Scientist: The target is a GIY-YIG domain-containing protein from the Bacteroidota/Chlorobiota group, possibly just one domain of it: MKYYVYIIYSPGIDSYYKGQTSCLEDRLNRHNRGYEKATQHGAPWELVWSTTKPTRGEALQLEKKLKNLSREKTIEFIKKYS

The starting binder is a nanobody: QVQLVESGGGVVQPGRSLRLSCAASGFTFTVIKSGWYRQAPGKQRELVASIYVGGGITNYADSVKGRFTISRDNSKNTMYLQMNSLKPEDTAVYYCAKLVLLSDGKPKDYWGQGTQVTVSS

Modelled complex:
């Protein structure tokens, strides 16, 4: 079982969203079909960064870190780990 | 001046292999995704293979899984598509594309001009 941590971008609202999932493709489809309350207003979304972690705990820790980043720090993070 | 140049296309018999190359130049922005797309006559352009640089996650179209492999050589700033066991339905113009992150954080796609691959007996 792999645990994905990801960052998506909405051109429509010019915003980033950070999440964690065990199935990245399904989660991206839900974001883009408007089934996720936190992101429905910004659909469509584009994946701009992702990684895997071996445990759910590690993935949640990284997700929490990413959600605490400002826009500028999010951009710096993507540039550094891309 | 950002440029993507494909090479390695040609005419081959079914069952044979080709290796496409995509040379990138002029990129001053971070590349976050690289990919190969193809467009056959009268059809819409479709994804063939892609790779996200940060996590190394690859995606392949179902029709090419197990036959095609995307790879890159960072020392040469070059991306490759190894195409094995080619079939007539693989005939198309193949494009490389890169998604970059601009200085303001907005992603932008860049496309090459394409290289023709023809598989016929």
């Amino acid at each position: 079982m792999k645990y994905y941590v990801y960052i998506i971008y909405s051109p429509g609202i010019d915003s980033y969203y950070k999440g964690q999932t065990s199935c990245l493709e399904d989660r991206l489809n839900r974001h883009n079909r408007g089934y996720e309350k936190a992101t429905q207003h910004g659909a469509p979304w584009e994946l701009v960064w992702s990684t895997t972690k071996p445990t759910r705990g590690e993935a949640l820790q990284l997700e929490k870190k990413l959600k605490n980043l400002s826009r500028e720090k999010t951009i710096e993070f993507i540039k550094k780990y891309s | 001046q950002v440029q993507l140049v494909e090479s390695g296309g040609g005419v081959v018999q079914p069952g044979r292999s080709l290796r496409l190359s995509c040379a990138a130049s002029g990129f001053t922005f971070t590349v976050i995704k690289s990919g190969w797309y193809r467009q056959a006559p009268g059809k819409q352009r479709e994804l063939v293979a892609s790779i996200y640089v940060g996590g190394g996650i690859t995606n392949y179209a179902d029709s090419v899984k197990g036959r095609f492999t995307i790879s890159r050589d960072n020392s040469k700033n070059t991306m490759y598509l190894q195409m094995n066991s080619l079939k007539p339905e693989d005939t198309a113009v193949y494009y490389c594309a890169k998604l970059v992150l601009l200085s303001d954080g907005k992603p932008k796609d860049y496309w090459g001009q394409g290289t023709q691959v023809t598989v016929s007996s």

Where do they meet?

Colleague: The site includes the target's strand residues Tyr9, Tyr16 and Glu46 through Ser50, helical residues such as Arg71, Ile78 and Lys79, and the terminal Ser82. Numbering is sequential along each chain and follows no antibody scheme. All structures and binding effects here are computed, and none has been tested experimentally.

Scientist: With that nanobody as the baseline, what does Gly105→Tyr do in its CDR3? The glycine's backbone hydrogen-bonds to target Tyr16.

Colleague: It gives a predicted loss, and the nanobody can't be placed reliably. The loop may need glycine's flexibility or small size.

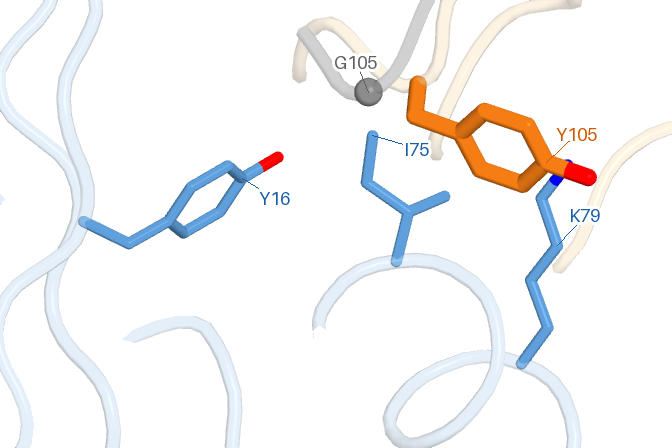
Gly105→Tyr is laid onto the baseline pose near target Tyr16, Ile75 and Lys79, with the old residue gray, the new one orange and target residues blue. Only one of the repeated predictions is pictured each time, with dashes for its possible hydrogen bonds; the discussion ignores those that don't recur across predictions.

Scientist: What about Asp104→Ser with Pro107→Glu, also in CDR3? Asp104 makes a backbone hydrogen bond to target Arg71, and Pro107 rests against target Tyr9 and Val48.

Colleague: That design scores below the baseline. Its pose is uncertain. Glutamate may be a poor match for those nonpolar neighbors, though either substitution could be responsible.

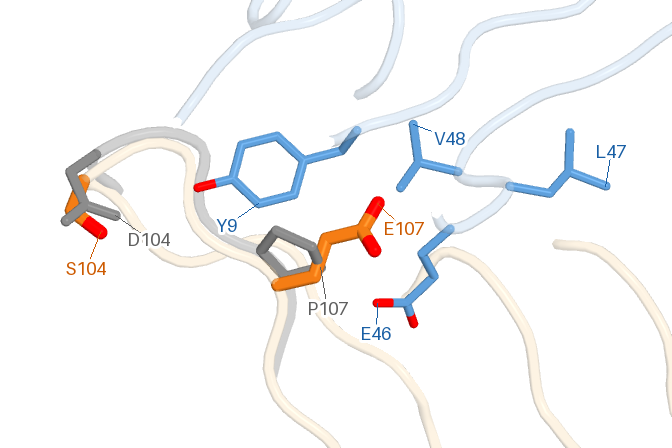
Asp104→Ser and Pro107→Glu are overlaid on the baseline pose, with target Tyr9, Glu46, Leu47 and Val48.

Scientist: Suppose Pro107→Ile comes with Thr30→Asn, which replaces a CDR1 residue touching target Lys79?

Colleague: The pair is predicted to be harmful. No dependable binding geometry emerges, so the contacts can't tell us which substitution matters.

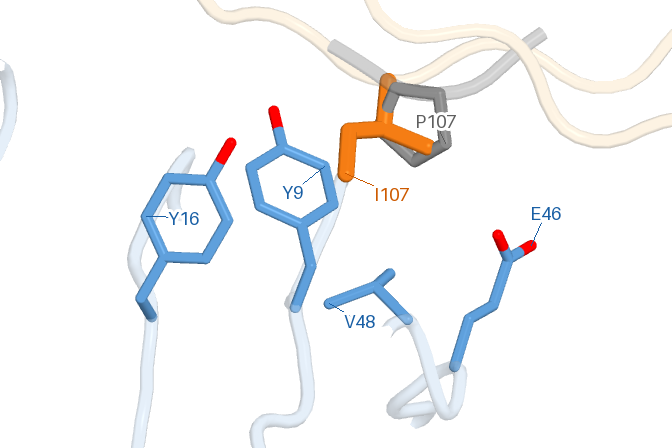
Pro107→Ile is shown with target Tyr9, Tyr16, Glu46 and Val48.

Scientist: In CDR3, Leu99 lies against target Glu46. How does Leu99→Tyr fare with Gly105→Val, at the glycine bonded to target Tyr16?

Colleague: It underperforms in silico, with no clear placement on the target. Branched valine could restrict the backbone at 105, but its effect can't be separated from the tyrosine's.

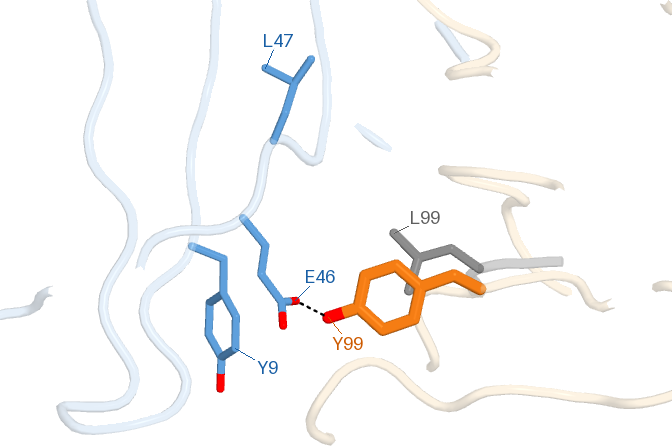
Leu99→Tyr appears with target Tyr9, Glu46 and Leu47.

Scientist: And Tyr52→Met with Leu101→Glu? Tyr52 in CDR2 contacts target Leu47, while Leu101 in CDR3 meets target Ile78 and Lys79.

Colleague: The modelled interaction gets weaker, and the pose is unresolved. Losing an aromatic ring or putting a charge beside the target's hydrophobic Ile78 could each disrupt packing.

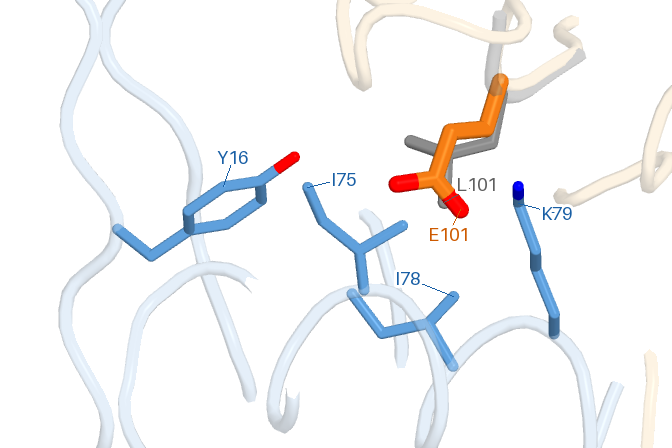
Leu101→Glu is superimposed on the baseline pose beside target Tyr16, Ile75, Ile78 and Lys79.

Scientist: In CDR2, Gly54 only grazes target Trp49, Ser50, Tyr81 and Ser82, and Ile57 sits against target Tyr4 and Ser50. What happens with Gly54→Ala and Ile57→Leu?

Colleague: That is a predicted gain, and both enter the baseline. Ala54 settles against target Trp49, whereas Leu57 only skims target Leu24, Leu47 and Ser50. Elsewhere, binder Lys33 gains a salt bridge to target Glu46, and binder Asp109 no longer sits near that like charge. The added methyl contact and better charge pairing may both contribute, but neither substitution can take sole credit.

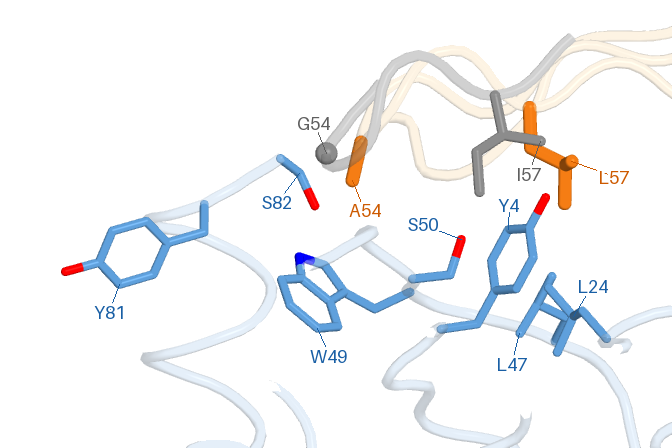
Gly54→Ala and Ile57→Leu are shown with target residues including Tyr4, Leu47, Trp49 and Ser50.

Scientist: From there, what about Thr30→Asp and Pro107→Val? The old residues touch target Lys79 and Tyr9, respectively.

Colleague: The design scores far below the baseline and has no trustworthy pose. Aspartate near a lysine sounds attractive, but any attraction evidently isn't enough in this pair. The cause remains unclear.

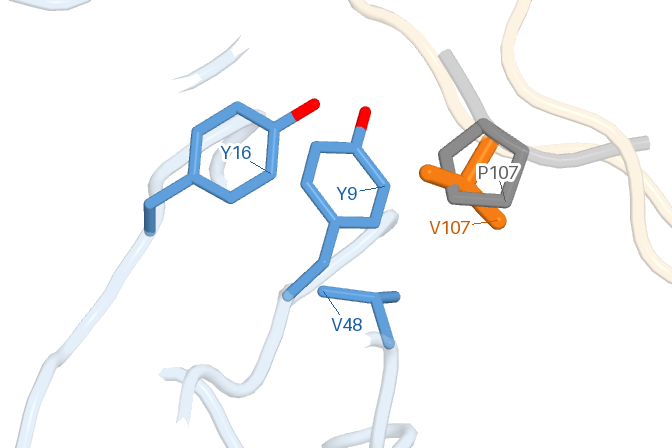
Pro107→Val is drawn with target Tyr9, Tyr16 and Val48.

Scientist: Take Lys33→Tyr in CDR1 with Gly105→Asp. Those positions supply the salt bridge to target Glu46 and the backbone bond to target Tyr16.

Colleague: The predicted loss is large. Asp105 keeps the backbone bond and touches target Ile75, but Tyr33 finds no lasting partner. Binder Asp109 is again near target Glu46, and binder Tyr52 loses a hydrogen bond to the backbone of target Leu47. Poorer charge pairing is a plausible cause, although replacing the glycine may also cost something.

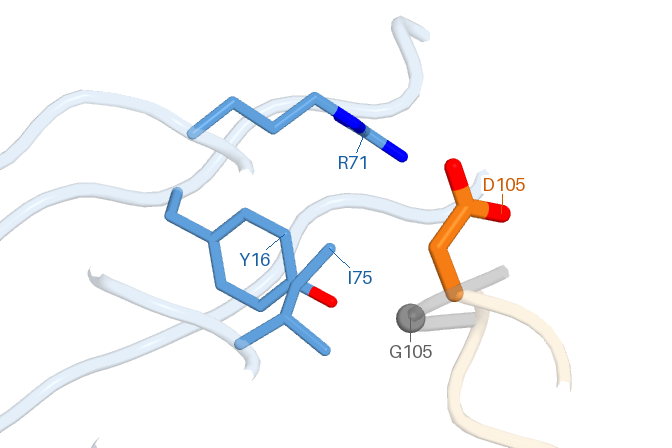
Gly105→Asp appears with target Tyr16, Arg71 and Ile75.

Scientist: How about Thr30→Val with Leu102→Gly? Thr30 leans on target Lys79, which Leu102 in CDR3 just brushes.

Colleague: Together they underperform in silico. Val30 still meets Lys79, Gly102 has no consistent contact, and binder Tyr52 again loses its bond to target Leu47. Removing threonine's hydroxyl or making CDR3 floppier might be responsible.

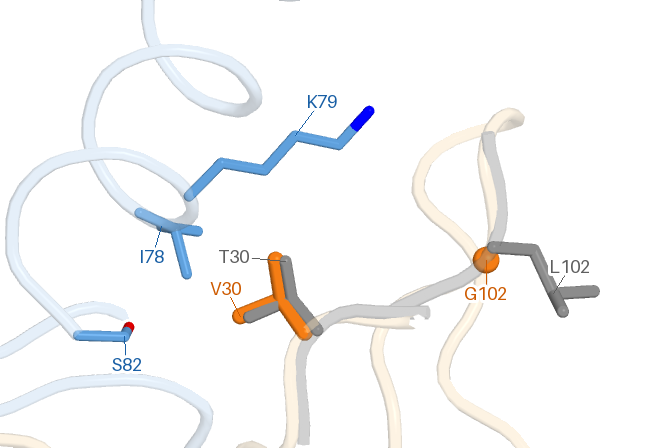
Thr30→Val and Leu102→Gly are shown with target Ile78, Lys79 and Ser82.

Scientist: What does Pro107→Ile do alone, where the proline rests on target Tyr9?

Colleague: It outperforms the baseline in silico and is carried forward. Ile107 keeps the Tyr9 contact and reaches target Pro11 and Glu46. That broader packing seems to outweigh two losses: binder Leu101's contact with target Lys79, and binder Tyr52's bond to the target's Leu47 backbone, which therefore looks dispensable. The earlier predicted loss with isoleucine here may reflect its companion, Thr30→Asn, or the different baseline.

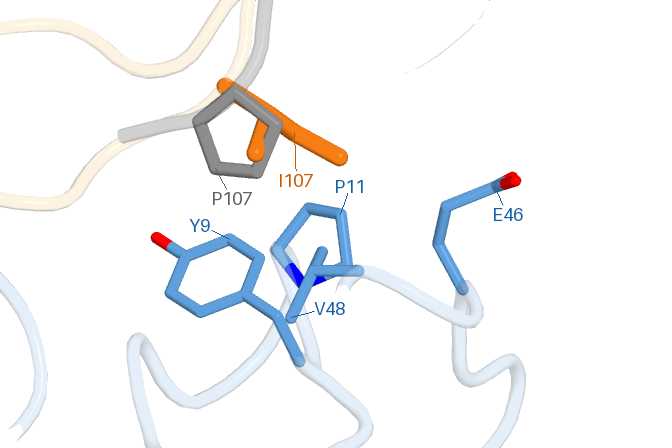
Pro107→Ile is drawn with target Tyr9, Pro11, Glu46 and Val48.

Scientist: Binder Ala54 sits against target Trp49. What about Ala54→Asn?

Colleague: It is predicted to be harmful. Asn54 keeps that contact and adds hydrogen bonds to the backbones of target Ser50 and Tyr81, while binder Ile107 trades target Glu46 for Val48. Perhaps the new bonds don't repay the cost of stripping water from the amide. Extra hydrogen bonds needn't mean stronger predicted binding.

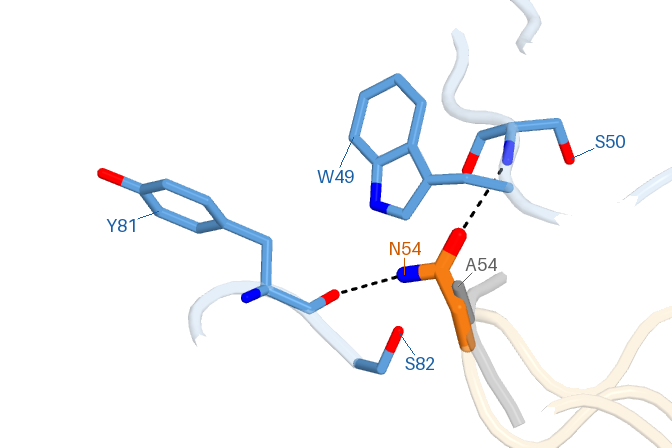
Ala54→Asn appears with target Trp49, Ser50, Tyr81 and Ser82.

Scientist: Consider Leu101→Ile with Lys106→Arg in CDR3. Leu101 touches target Ile78, and Lys106 lies against target Asp14, forming a salt bridge.

Colleague: The modelled interaction weakens. Ile101 contacts target Ile75, Ile78 and Lys79, but Arg106 makes only glancing contact with target Tyr9, Asp14 and Arg71. The missing salt bridge is a likely cost, since arginine preserves lysine's charge but changes its reach and shape. Neither substitution is isolated, though.

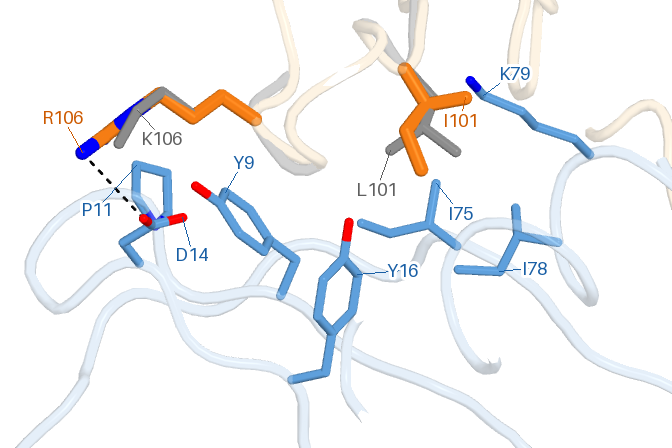
Leu101→Ile and Lys106→Arg are shown with target residues including Asp14, Ile75, Ile78 and Lys79.

Scientist: And Ile32→Val with Tyr52→Lys? Ile32 in CDR1 contacts target Val48. Tyr52 rests on target Leu47 and, in this baseline, hydrogen-bonds to target Glu46.

Colleague: That brings a large predicted loss, with no reliable arrangement of the complex. Shortening one side chain and replacing the other's ring with a flexible, charged chain may undermine the hydrophobic packing along that target strand.

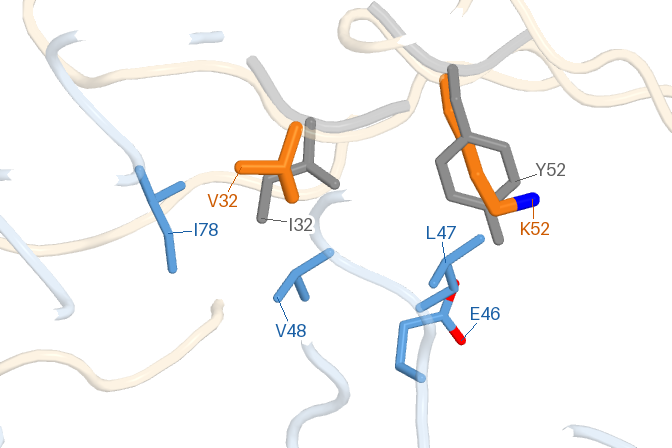
Ile32→Val and Tyr52→Lys appear with target Glu46, Leu47, Val48 and Ile78.

Scientist: What about Val31→Thr in CDR1 and Val53→Ser in CDR2? Val31 has no stable target contact, and Val53 touches target Ser82.

Colleague: This design scores above the baseline and replaces it. Ser53 still contacts Ser82, Thr31 just reaches it, and binder Tyr52 loses its hydrogen bond to target Glu46. Small polar side chains may suit the target's chain end better than valines, but the contacts don't clearly explain the gain.

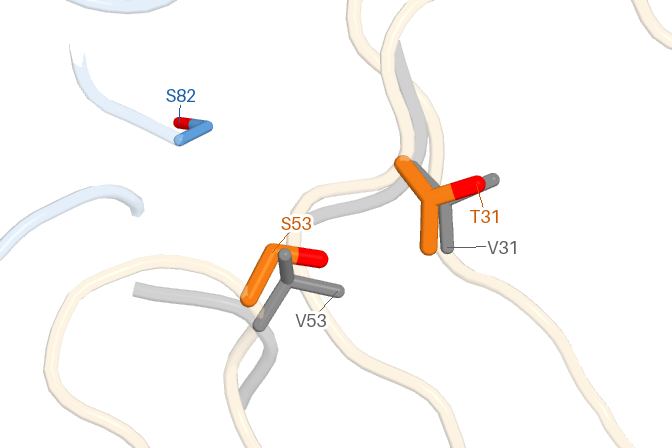
Val31→Thr and Val53→Ser are drawn with target Ser82.

Scientist: What does Gly105→His do, at the backbone contact with target Tyr16?

Colleague: The modelled interaction gets much weaker, and the nanobody's position becomes uncertain. As with tyrosine, a ring may crowd the site or disturb a loop shape that glycine allows.

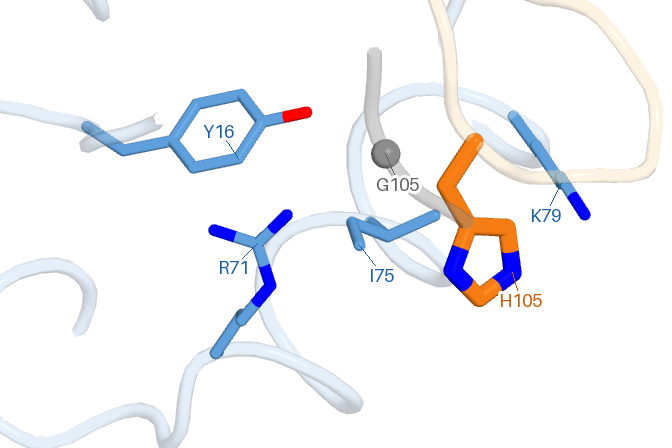
Gly105→His appears with target Tyr16, Arg71, Ile75 and Lys79.

Scientist: And Ser53→Ala with Lys106→Gly? Ser53 touches target Ser82, and Lys106 has its salt bridge to target Asp14.

Colleague: They give a predicted loss. Ala53 keeps the Ser82 contact, while Gly106 leaves Asp14 and only grazes target Tyr9 and Arg71. That again suggests the salt bridge matters, though the lost hydroxyl or added flexibility could contribute.

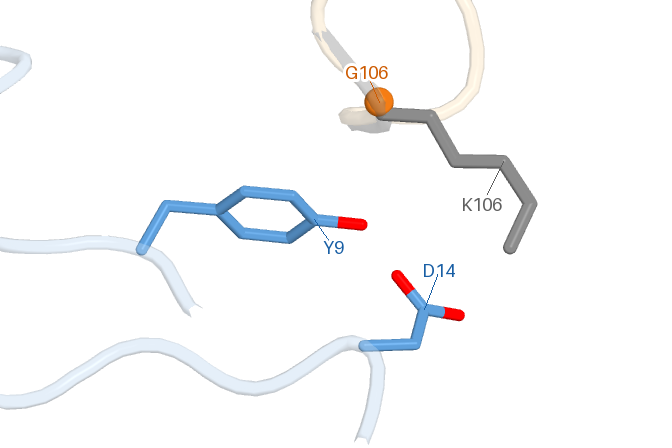
Lys106→Gly is shown with target Tyr9 and Asp14.

Scientist: Which design ranks highest overall?

Colleague: The one carrying Val31→Thr, Val53→Ser, Gly54→Ala, Ile57→Leu and Pro107→Ile. It scores far above the start, and its interface is predicted with confidence. Its sequence is: QVQLVESGGGVVQPGRSLRLSCAASGFTFTTIKSGWYRQAPGKQRELVASIYSAGGLTNYADSVKGRFTISRDNSKNTMYLQMNSLKPEDTAVYYCAKLVLLSDGKIKDYWGQGTQVTVSS

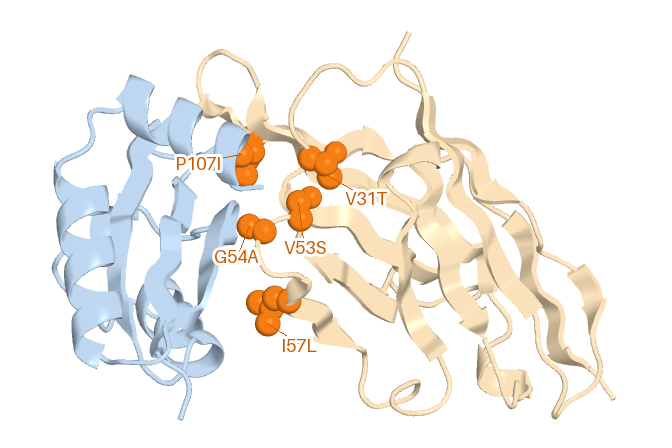
The whole final complex shows the target in pale blue and the binder in pale orange, with side chains that differ from the start as orange spheres.

Scientist: So what does this target want from a binder?

Colleague: The predictions favor hydrophobic or aromatic side chains along its strands: binder Ile32 on target Val48, Tyr52 on Leu47, a small Ala54 on Trp49, and Ile107 on Tyr9. Binder Leu99 and Ile107 also lie against target Glu46, and Leu101 covers the target's helical Ile78. They favor lysines at binder positions 33 and 106, paired with target Glu46 and Asp14, and backbone hydrogen bonds from binder Asp104 and Gly105 to target Arg71 and Tyr16. Small hydroxyl-bearing residues complete the interface, with binder Thr30 on target Lys79 and Ser53 on Ser82.

They disfavor replacing binder Gly105, especially with a ring, and putting asparagine at 54. Designs that give up either lysine, replace Thr30, or put a charge at 52, 101 or 107 also underperform in silico, although those cautions rest on paired substitutions.